Antibody substitutions against a CGNR zinc finger protein

The target is a zinc finger CGNR domain-containing protein from Actinomycetes, or possibly one domain of it: MTPPVDWPGLADEELLVAVANTAHGERDEFADAGSVRAWWRSVGPPLPARRGRSAPDDGVAMLRDLRAVIRRLALRNNGIEAHPGQASDLDTLTLRLDLRATPTLRADPSGDLARDIGAATVAALLRAMARPGWPRVKACRGDDCRWVYVDQSRNTSRRWCDMANCGNRAKIATFRARHQPAR

The starting antibody Fv, with heavy and light chains each numbered sequentially, is: VH: QVQLVQSGAEVKKPGASVKVSCKASGYHSLFNPISWVRQAPGQGIEWMGWIMFLINFPNYAQKVQGRVTMTTDRSTSTAYMDLRSLRSDDTAVYYCARQGSLFYPSDDGDNAMDVWGQGTTVTVSS VL: DVVMTQSPLSLPVTLGQPASISCRSSQSLLSSDGSTDLNWFQQRPGQSPRRLIYKASNRASGVPDRFSGSGSGTDFTLKISRVEAEDVGFYYCMQSSFSGSTFGGGTKVEIK

Here is the predicted structure of the unmutated complex.
Amino acid sequence: MTPPVDWPGLADEELLVAVANTAHGERDEFADAGSVRAWWRSVGPPLPARRGRSAPDDGVAMLRDLRAVIRRLALRNNGIEAHPGQASDLDTLTLRLDLRATPTLRADPSGDLARDIGAATVAALLRAMARPGWPRVKACRGDDCRWVYVDQSRNTSRRWCDMANCGNRAKIATFRARHQPAR
Amino acid sequence: QVQLVQSGAEVKKPGASVKVSCKASGYHSLFNPISWVRQAPGQGIEWMGWIMFLINFPNYAQKVQGRVTMTTDRSTSTAYMDLRSLRSDDTAVYYCARQGSLFYPSDDGDNAMDVWGQGTTVTVSS
Amino acid sequence: DVVMTQSPLSLPVTLGQPASISCRSSQSLLSSDGSTDLNWFQQRPGQSPRRLIYKASNRASGVPDRFSGSGSGTDFTLKISRVEAEDVGFYYCMQSSFSGSTFGGGTKVEIK
């Protein structure tokens, strides 16, 4: 097995965007533990081999909740306030200090893949929120879209994702669902 | 330098399948979806679909739905288009093209297909 | 699906003279942010397509300034102010959206 040749690893904001975009339409990479494993094989570095035997599904549910938190914060950066969701066990995720170079937070490995991804993502979120570029992390204003992106426009003025008709497409899809004849 | 390099020409019989590769280099391939199009001899350009690298999110044209599978391999920065149950009217030059970034959209990065592969000729004959 | 209709299908031109190609979409391409995702491509014989114009009127990098695009909504035009021998080939308009891309049928530009 050869490590990724052209894979430089994900910057903090890239991990956030990747996590936030694991669901779109009816697709969800966080549907179950198997899907999370398949997704992580495609996006992330190998995690440490010290995985304990883990059966709980709470890590996957925590990842879905974290996705919602990231989307809400990104939507706020795009001028739309959304209410926080229900309480979550996200506060049970643990981070550790890394003081070897520039002080930072890293995931505190738990041995459960989904929880460890969650912890790494929270660490990335905290670092990203502390940087001047944080307001560029936005969610698309399209009601049925909510694609999360890093706005590179000159005046941080982009309101929708990279598709020219995203808002229009969302309205068309909503119209079709409401008016679709019974099957 | 930003490049898309495709696999070589293929000759196939009806009923077979073909898998065309498209290797991206010179940019962060994760951030831009890859579209696939084809052009039959003497005809225009037909869009077949697109695929993202970071999530399993292919979007296929209706005309080829059910016969096409698009995949990616992030470790090699390579996108694939697999077309099954080939017919003679699938004879075409197949191109991959880079879409605008979905991670880092900008004022001039929104438009589709700014970089194209060199094309892969697929010939389907009895 | 959005249908893109180009005219003319064949455009014989005299070197040094202007040329104009029309493209019409079956639906408005104006998005809610005021942009129009209409592209123009050039395909020289035996080559891959090359993007000329994006967002209806913006020239892509490295494209000569004799090429210009205009229009909005459903009606679009590609103009070549002074045709050169290297401009021979096919030209395609294209709309793009998250759900897919649609090309016009093409216009063959050739020197009379």

Every structure and outcome here is a computed prediction, and none is confirmed by experiment.

Step 1. Q: What happens with heavy Leu54→Ser in CDR-H2 and light Ser99→Gly in CDR-L3?
A: The pair comes out far behind in the prediction, leaving the starting design as the current lead. Heavy Leu54 rests against target Val43, while light Ser99 has no lasting contact. The variant cannot be placed reliably on the target. Losing leucine's nonpolar bulk may matter, but neither substitution is isolated.

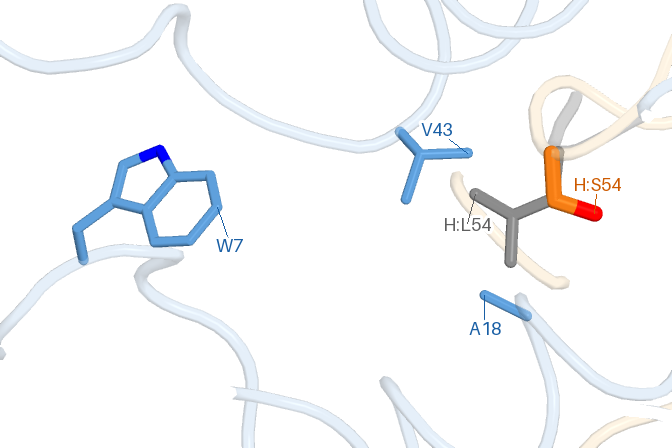
Heavy Leu54→Ser is shown near target Trp7, Ala18 and Val43, with the old side chain gray, the new one orange and target residues blue. Dashes in these pictures mark polar contacts in a single prediction; the text counts only contacts that most of the models share.

Step 2. Q: How does the design fare with heavy Leu30→Lys in CDR-H1 and light Phe98→Tyr in CDR-L3?
A: The predicted effect is strongly negative, and both are dropped. Heavy Leu30 grazes target Leu10, and light Phe98 lies against target Met163. Each substitution adds polarity beside a nonpolar partner, a possible cause, though no dependable binding arrangement emerges to inspect.

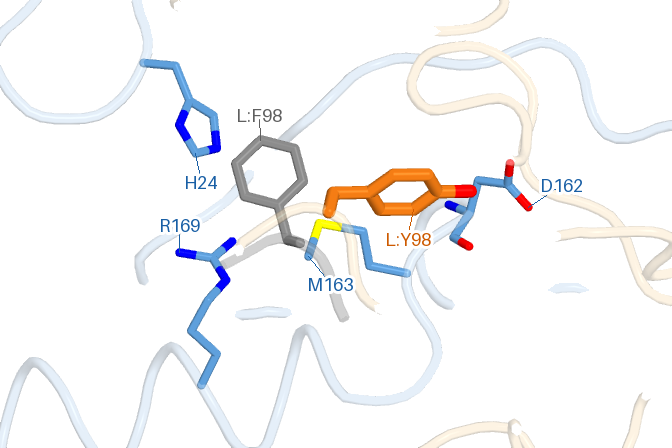
Light Phe98→Tyr is overlaid on the earlier pose, with target His24, Asp162, Met163 and Arg169.

Step 3. Q: What does heavy Leu54→Lys do alone?
A: It is computed to be highly unfavorable, so leucine stays. A charged side chain replaces the hydrophobic partner of target Val43, and the model finds no convincing complex. Together with step 1, this suggests that the site prefers a nonpolar residue.

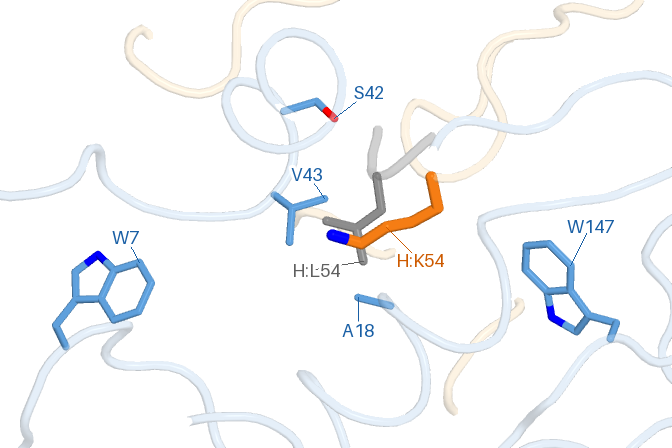
Heavy Leu54→Lys is shown with target Ala18, Ser42, Val43 and Trp147.

Step 4. Q: What follows from combining heavy His28→Val, Phe103→Asp and Ser106→Gln with light Phe98→Leu?
A: The modelled interface deteriorates sharply, and none is kept. In the current lead's CDR-H3, Phe103 covers target Val17 and Ala18 and hydrogen-bonds backbone to backbone with target Val150, while Ser106 touches target Gln152. Light Phe98 meets target Met163, and heavy His28 has no regular partner. The variant has no trustworthy pose. Placing aspartate on a nonpolar patch is one suspect among the four changes.

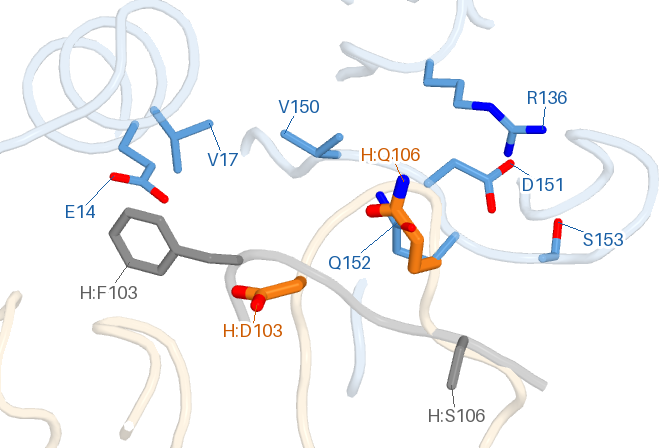
Heavy Phe103→Asp and Ser106→Gln are overlaid on the earlier pose, near target Val17, Val150 and Gln152.

Step 5. Q: Does light Ser96→Asn in CDR-L3 change anything?
A: The predicted effect is about neutral, and serine is retained. It has no stable contact, and asparagine only brushes target Asn165. Elsewhere, heavy Leu102 reaches target Met163, light Phe98 reaches target Trp147, and the light Ser28 backbone hydrogen-bonds to target Asn168. Added contacts evidently need not mean a predicted gain.

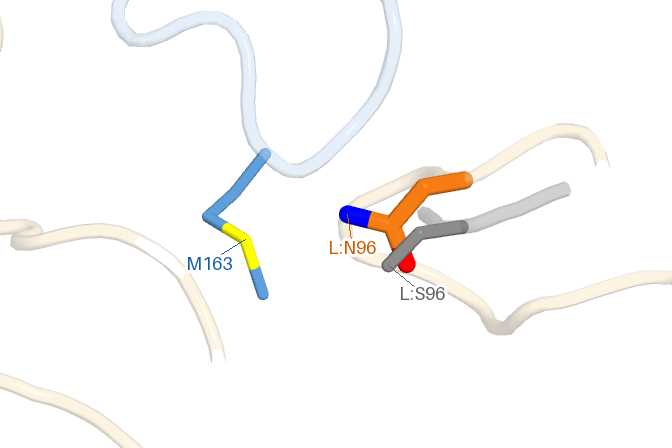
Light Ser96→Asn is shown with target Met163.

Step 6. Q: How do heavy Tyr104→Val and Asp107→Pro in CDR-H3 compare with the current lead?
A: They come out far behind in the prediction and are discarded. Heavy Tyr104 hydrogen-bonds to target Glu14 and lies across Glu14, Val150 and Gln152. Heavy Asp107 touches target Ser153 and hydrogen-bonds to the Arg154 backbone. Valine lacks the ring's reach, and proline lacks the carboxylate and restricts the loop. Either could explain why the variant has no reliable placement.

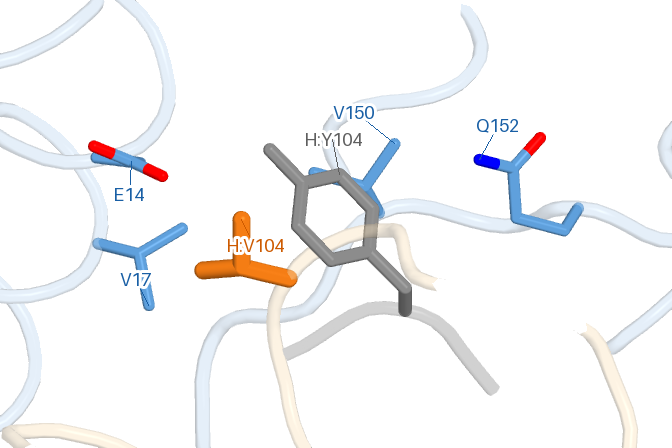
Heavy Tyr104→Val is shown with target Glu14, Val17, Val150 and Gln152.

Step 7. Q: What is the effect of heavy Phe103→Gly?
A: The modelled interface deteriorates severely, so phenylalanine stays. Glycine could in principle keep the backbone bond to target Val150, yet no credible complex forms in the model. The ring over target Val17 and Ala18 probably supplies important packing, and glycine may also loosen the loop.

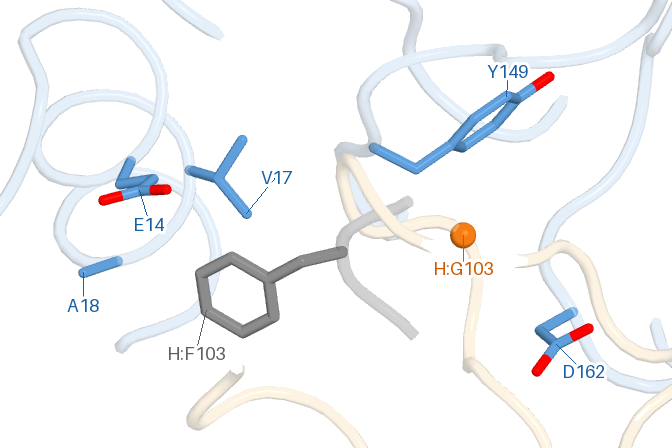
Heavy Phe103→Gly is overlaid on the earlier pose, near target Val17, Ala18 and Tyr149.

Step 8. Q: What is the effect of heavy Tyr104→Phe?
A: The modelled interface improves, and this variant becomes the current lead. The hydrogen bond to target Glu14 goes, but the ring keeps target Glu14, Val150 and Gln152 and adds Val17. Ring packing therefore seems to matter more than the hydroxyl. The pose also shifts: heavy Phe31 gains target Val17 and heavy Leu30 replaces Leu54 against target Val43, while heavy Leu102 gains target Met163 but loses its backbone bond to Trp147.

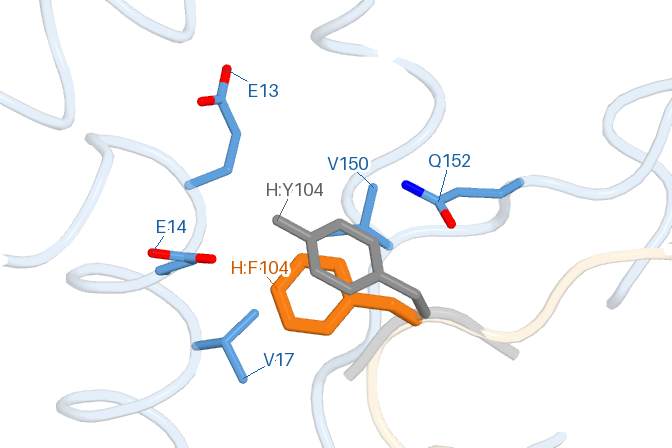
Heavy Tyr104→Phe is shown with target Glu14, Val17, Val150 and Gln152.

Step 9. Q: What happens with heavy Phe103→Tyr and, in CDR-L1, light Asp33→Asn?
A: The pair is computed to be favorable and joins the current lead. Heavy Tyr103 keeps what phenylalanine has in the shifted pose: contact with target Val17, Asn21 and Trp147, and the Val150 backbone bond. Light Asp33 only skims target Arg158, whereas asparagine settles against it and hydrogen-bonds to the backbone of Arg159 and Trp160. An amide can donate hydrogen bonds that a carboxylate cannot, which may help, though neither substitution is tested alone. Heavy Leu102 also regains its bond to target Trp147.

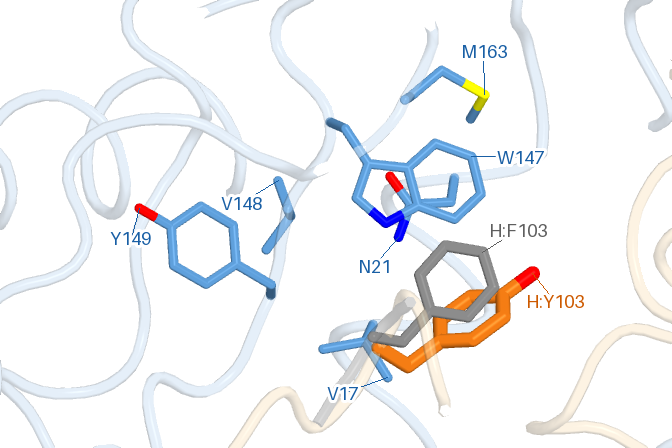
Heavy Phe103→Tyr is shown with target Val17, Asn21, Trp147 and Tyr149.

Step 10. Q: How does heavy Tyr103→Asp fare?
A: The predicted effect is strongly negative, and tyrosine remains. A short, charged side chain replaces the ring against target Val17, Asn21 and Trp147, and the antibody's placement becomes uncertain. With steps 4 and 7, this points to a need for aromatic bulk here.

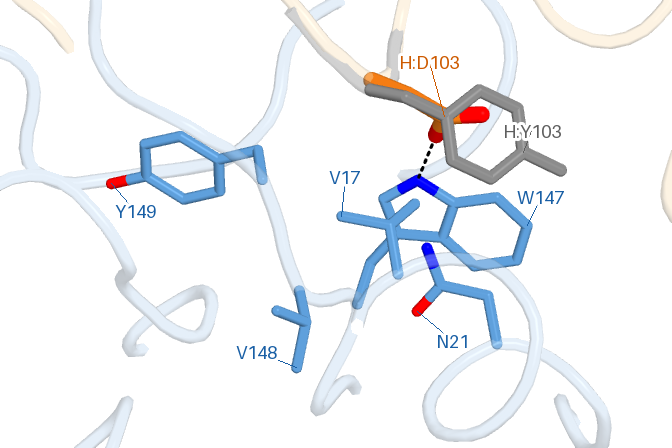
Heavy Tyr103→Asp is shown with target Val17, Asn21, Trp147 and Tyr149.

Step 11. Q: What does heavy Phe53→Pro do in CDR-H2?
A: It comes out behind in the prediction and is set aside. Neither residue holds a target contact, so the effect is probably indirect, with proline reshaping the loop. Nearby, heavy Ile55 loses target Ala23, and heavy Phe57 trades target His24 and Met163 for Arg27.

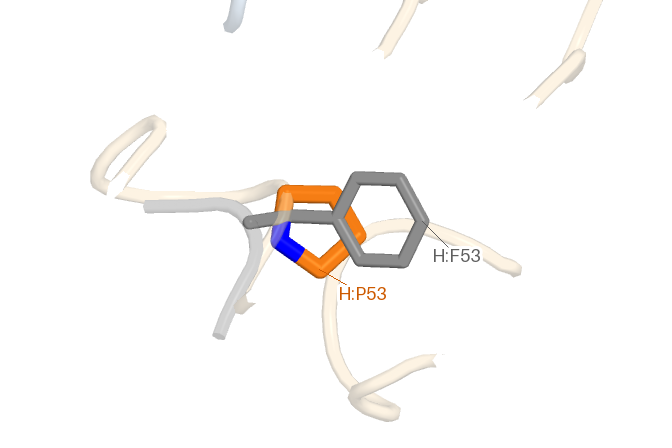
Heavy Phe53→Pro is shown, with no target residue close enough to draw.

Step 12. Q: What follows from combining heavy Phe57→Tyr with light Leu30→Val, Ser32→Ile and Ser101→Tyr?
A: The set comes out ahead in the prediction, and all four enter the current lead. Heavy Tyr57 keeps target His24 and Met163. Light position 30, previously without a steady partner, now hydrogen-bonds through its backbone to target Lys171. Light Ile32 keeps serine's contacts with target Trp160 and Gly167 but loses Lys171, and its larger nonpolar surface may suit the tryptophan. Light position 101 has no sustained contact before or after. No single substitution can take the credit.

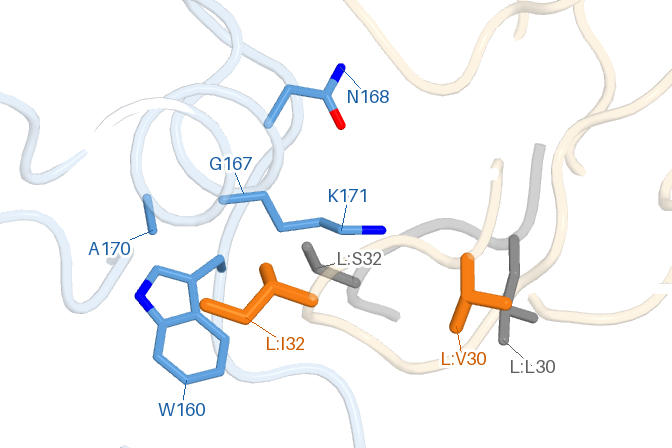
Light Ser32→Ile and Leu30→Val are shown with target Trp160, Gly167, Asn168 and Lys171.

Step 13. Q: How does heavy Phe104→Thr compare with the current lead?
A: It is computed to be unfavorable, so phenylalanine stays. The ring spans target Glu13, Glu14, Val17, Val150 and Gln152, while threonine reaches only Gln152. Neighboring heavy Tyr103 also loses target Asn21 and Trp147. Like valine in step 6, threonine seems too small for this surface.

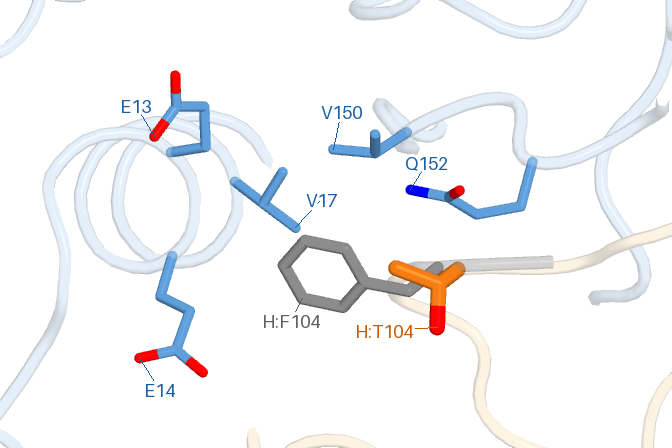
Heavy Phe104→Thr is shown with target Glu13, Glu14, Val17, Val150 and Gln152.

Step 14. Q: What happens with heavy Tyr57→Leu and Tyr103→Phe?
A: The modelled interface deteriorates, and both tyrosines are retained. Heavy Leu57 keeps target His24 but swaps Met163 for Trp147, while heavy Phe103 keeps tyrosine's contacts and adds Met163. The pose moves, separating heavy Ile55 from target His24 and heavy Asn56 from target Arg27. The ring at position 57 may steady CDR-H2, but the two effects cannot be separated.

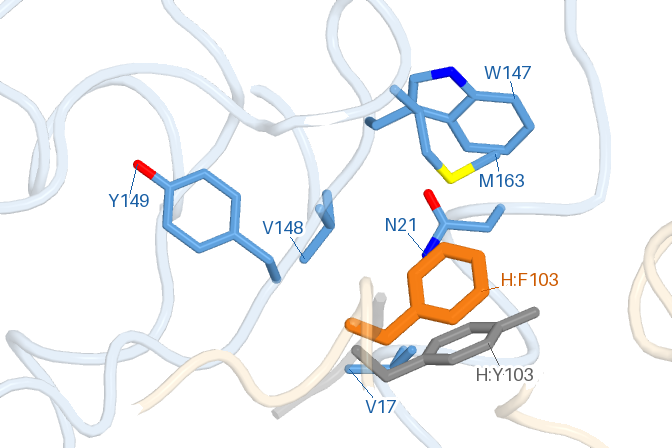
Heavy Tyr103→Phe is shown with target Val17, Asn21, Trp147 and Met163.

Step 15. Q: How does the design fare with heavy Phe31→Gly in CDR-H1 and light Phe98→Tyr?
A: The predicted effect is negative, and neither is kept. Glycine gives up heavy Phe31's contacts with target Leu10 and Glu14. Light Phe98 now sits against target Asn168 and Lys171, whereas tyrosine merely grazes Ala164 and Asn165. The pose shifts, and heavy Ile55 loses target Thr22, Ala23 and His24. Lost packing at either substituted position could be responsible.

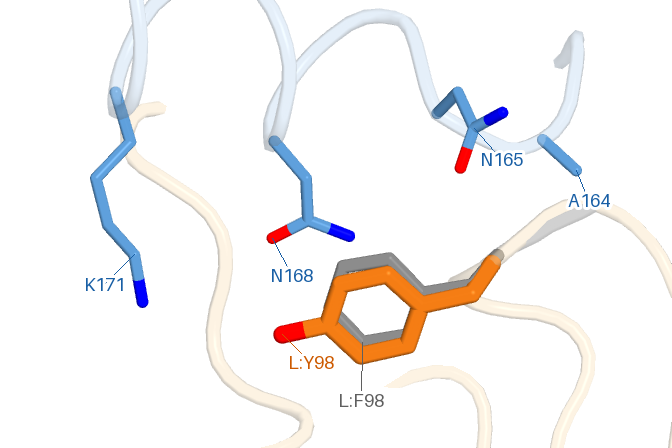
Light Phe98→Tyr is shown with the old binder overlaid on the new pose, near target Ala164, Asn165, Asn168 and Lys171.

The best design is the one from step 12, which comes out far ahead of the start in the prediction and has a confidently modelled interface. It carries heavy Phe57→Tyr, Phe103→Tyr and Tyr104→Phe, with light Leu30→Val, Ser32→Ile, Asp33→Asn and Ser101→Tyr.

Its sequence is: VH: QVQLVQSGAEVKKPGASVKVSCKASGYHSLFNPISWVRQAPGQGIEWMGWIMFLINYPNYAQKVQGRVTMTTDRSTSTAYMDLRSLRSDDTAVYYCARQGSLYFPSDDGDNAMDVWGQGTTVTVSS VL: DVVMTQSPLSLPVTLGQPASISCRSSQSLVSINGSTDLNWFQQRPGQSPRRLIYKASNRASGVPDRFSGSGSGTDFTLKISRVEAEDVGFYYCMQSSFSGYTFGGGTKVEIK

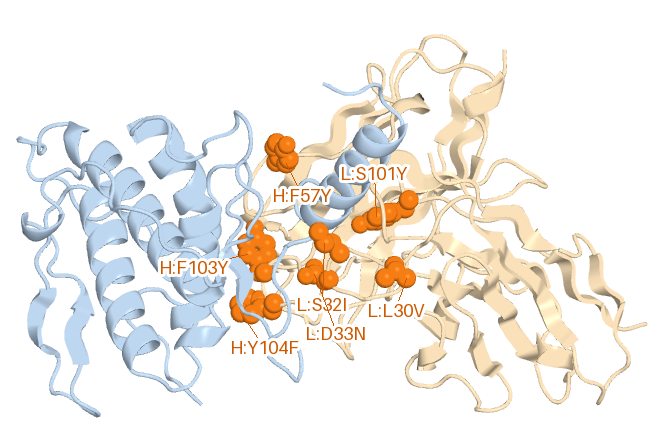
The whole final complex is shown with the target pale blue, the binder pale orange and side chains that differ from the start as orange spheres.

Against this target, the predictions most clearly favor neighboring aromatic rings in CDR-H3: tyrosine or phenylalanine at heavy 103 against target Val17, Asn21 and Trp147, and phenylalanine at heavy 104 across target Glu13, Glu14, Val17, Val150 and Gln152. Around them, the backbones of heavy Leu102, Tyr103 and Pro105 hydrogen-bond to target Trp147, Val150 and Gln152. In CDR-H2, the predictions favor nonpolar leucine at heavy 54, which ends up beside target Ala18.

Less certainly, since these positions change only in combinations, they favor a ring at heavy 57 near target His24 and Met163, phenylalanine at heavy 31 and light 98, and a nonpolar residue at light 32 and an amide at light 33 beside target Trp160. They argue against glycine or aspartate at heavy 103, small side chains at heavy 104, lysine at heavy 54 and proline at heavy 53.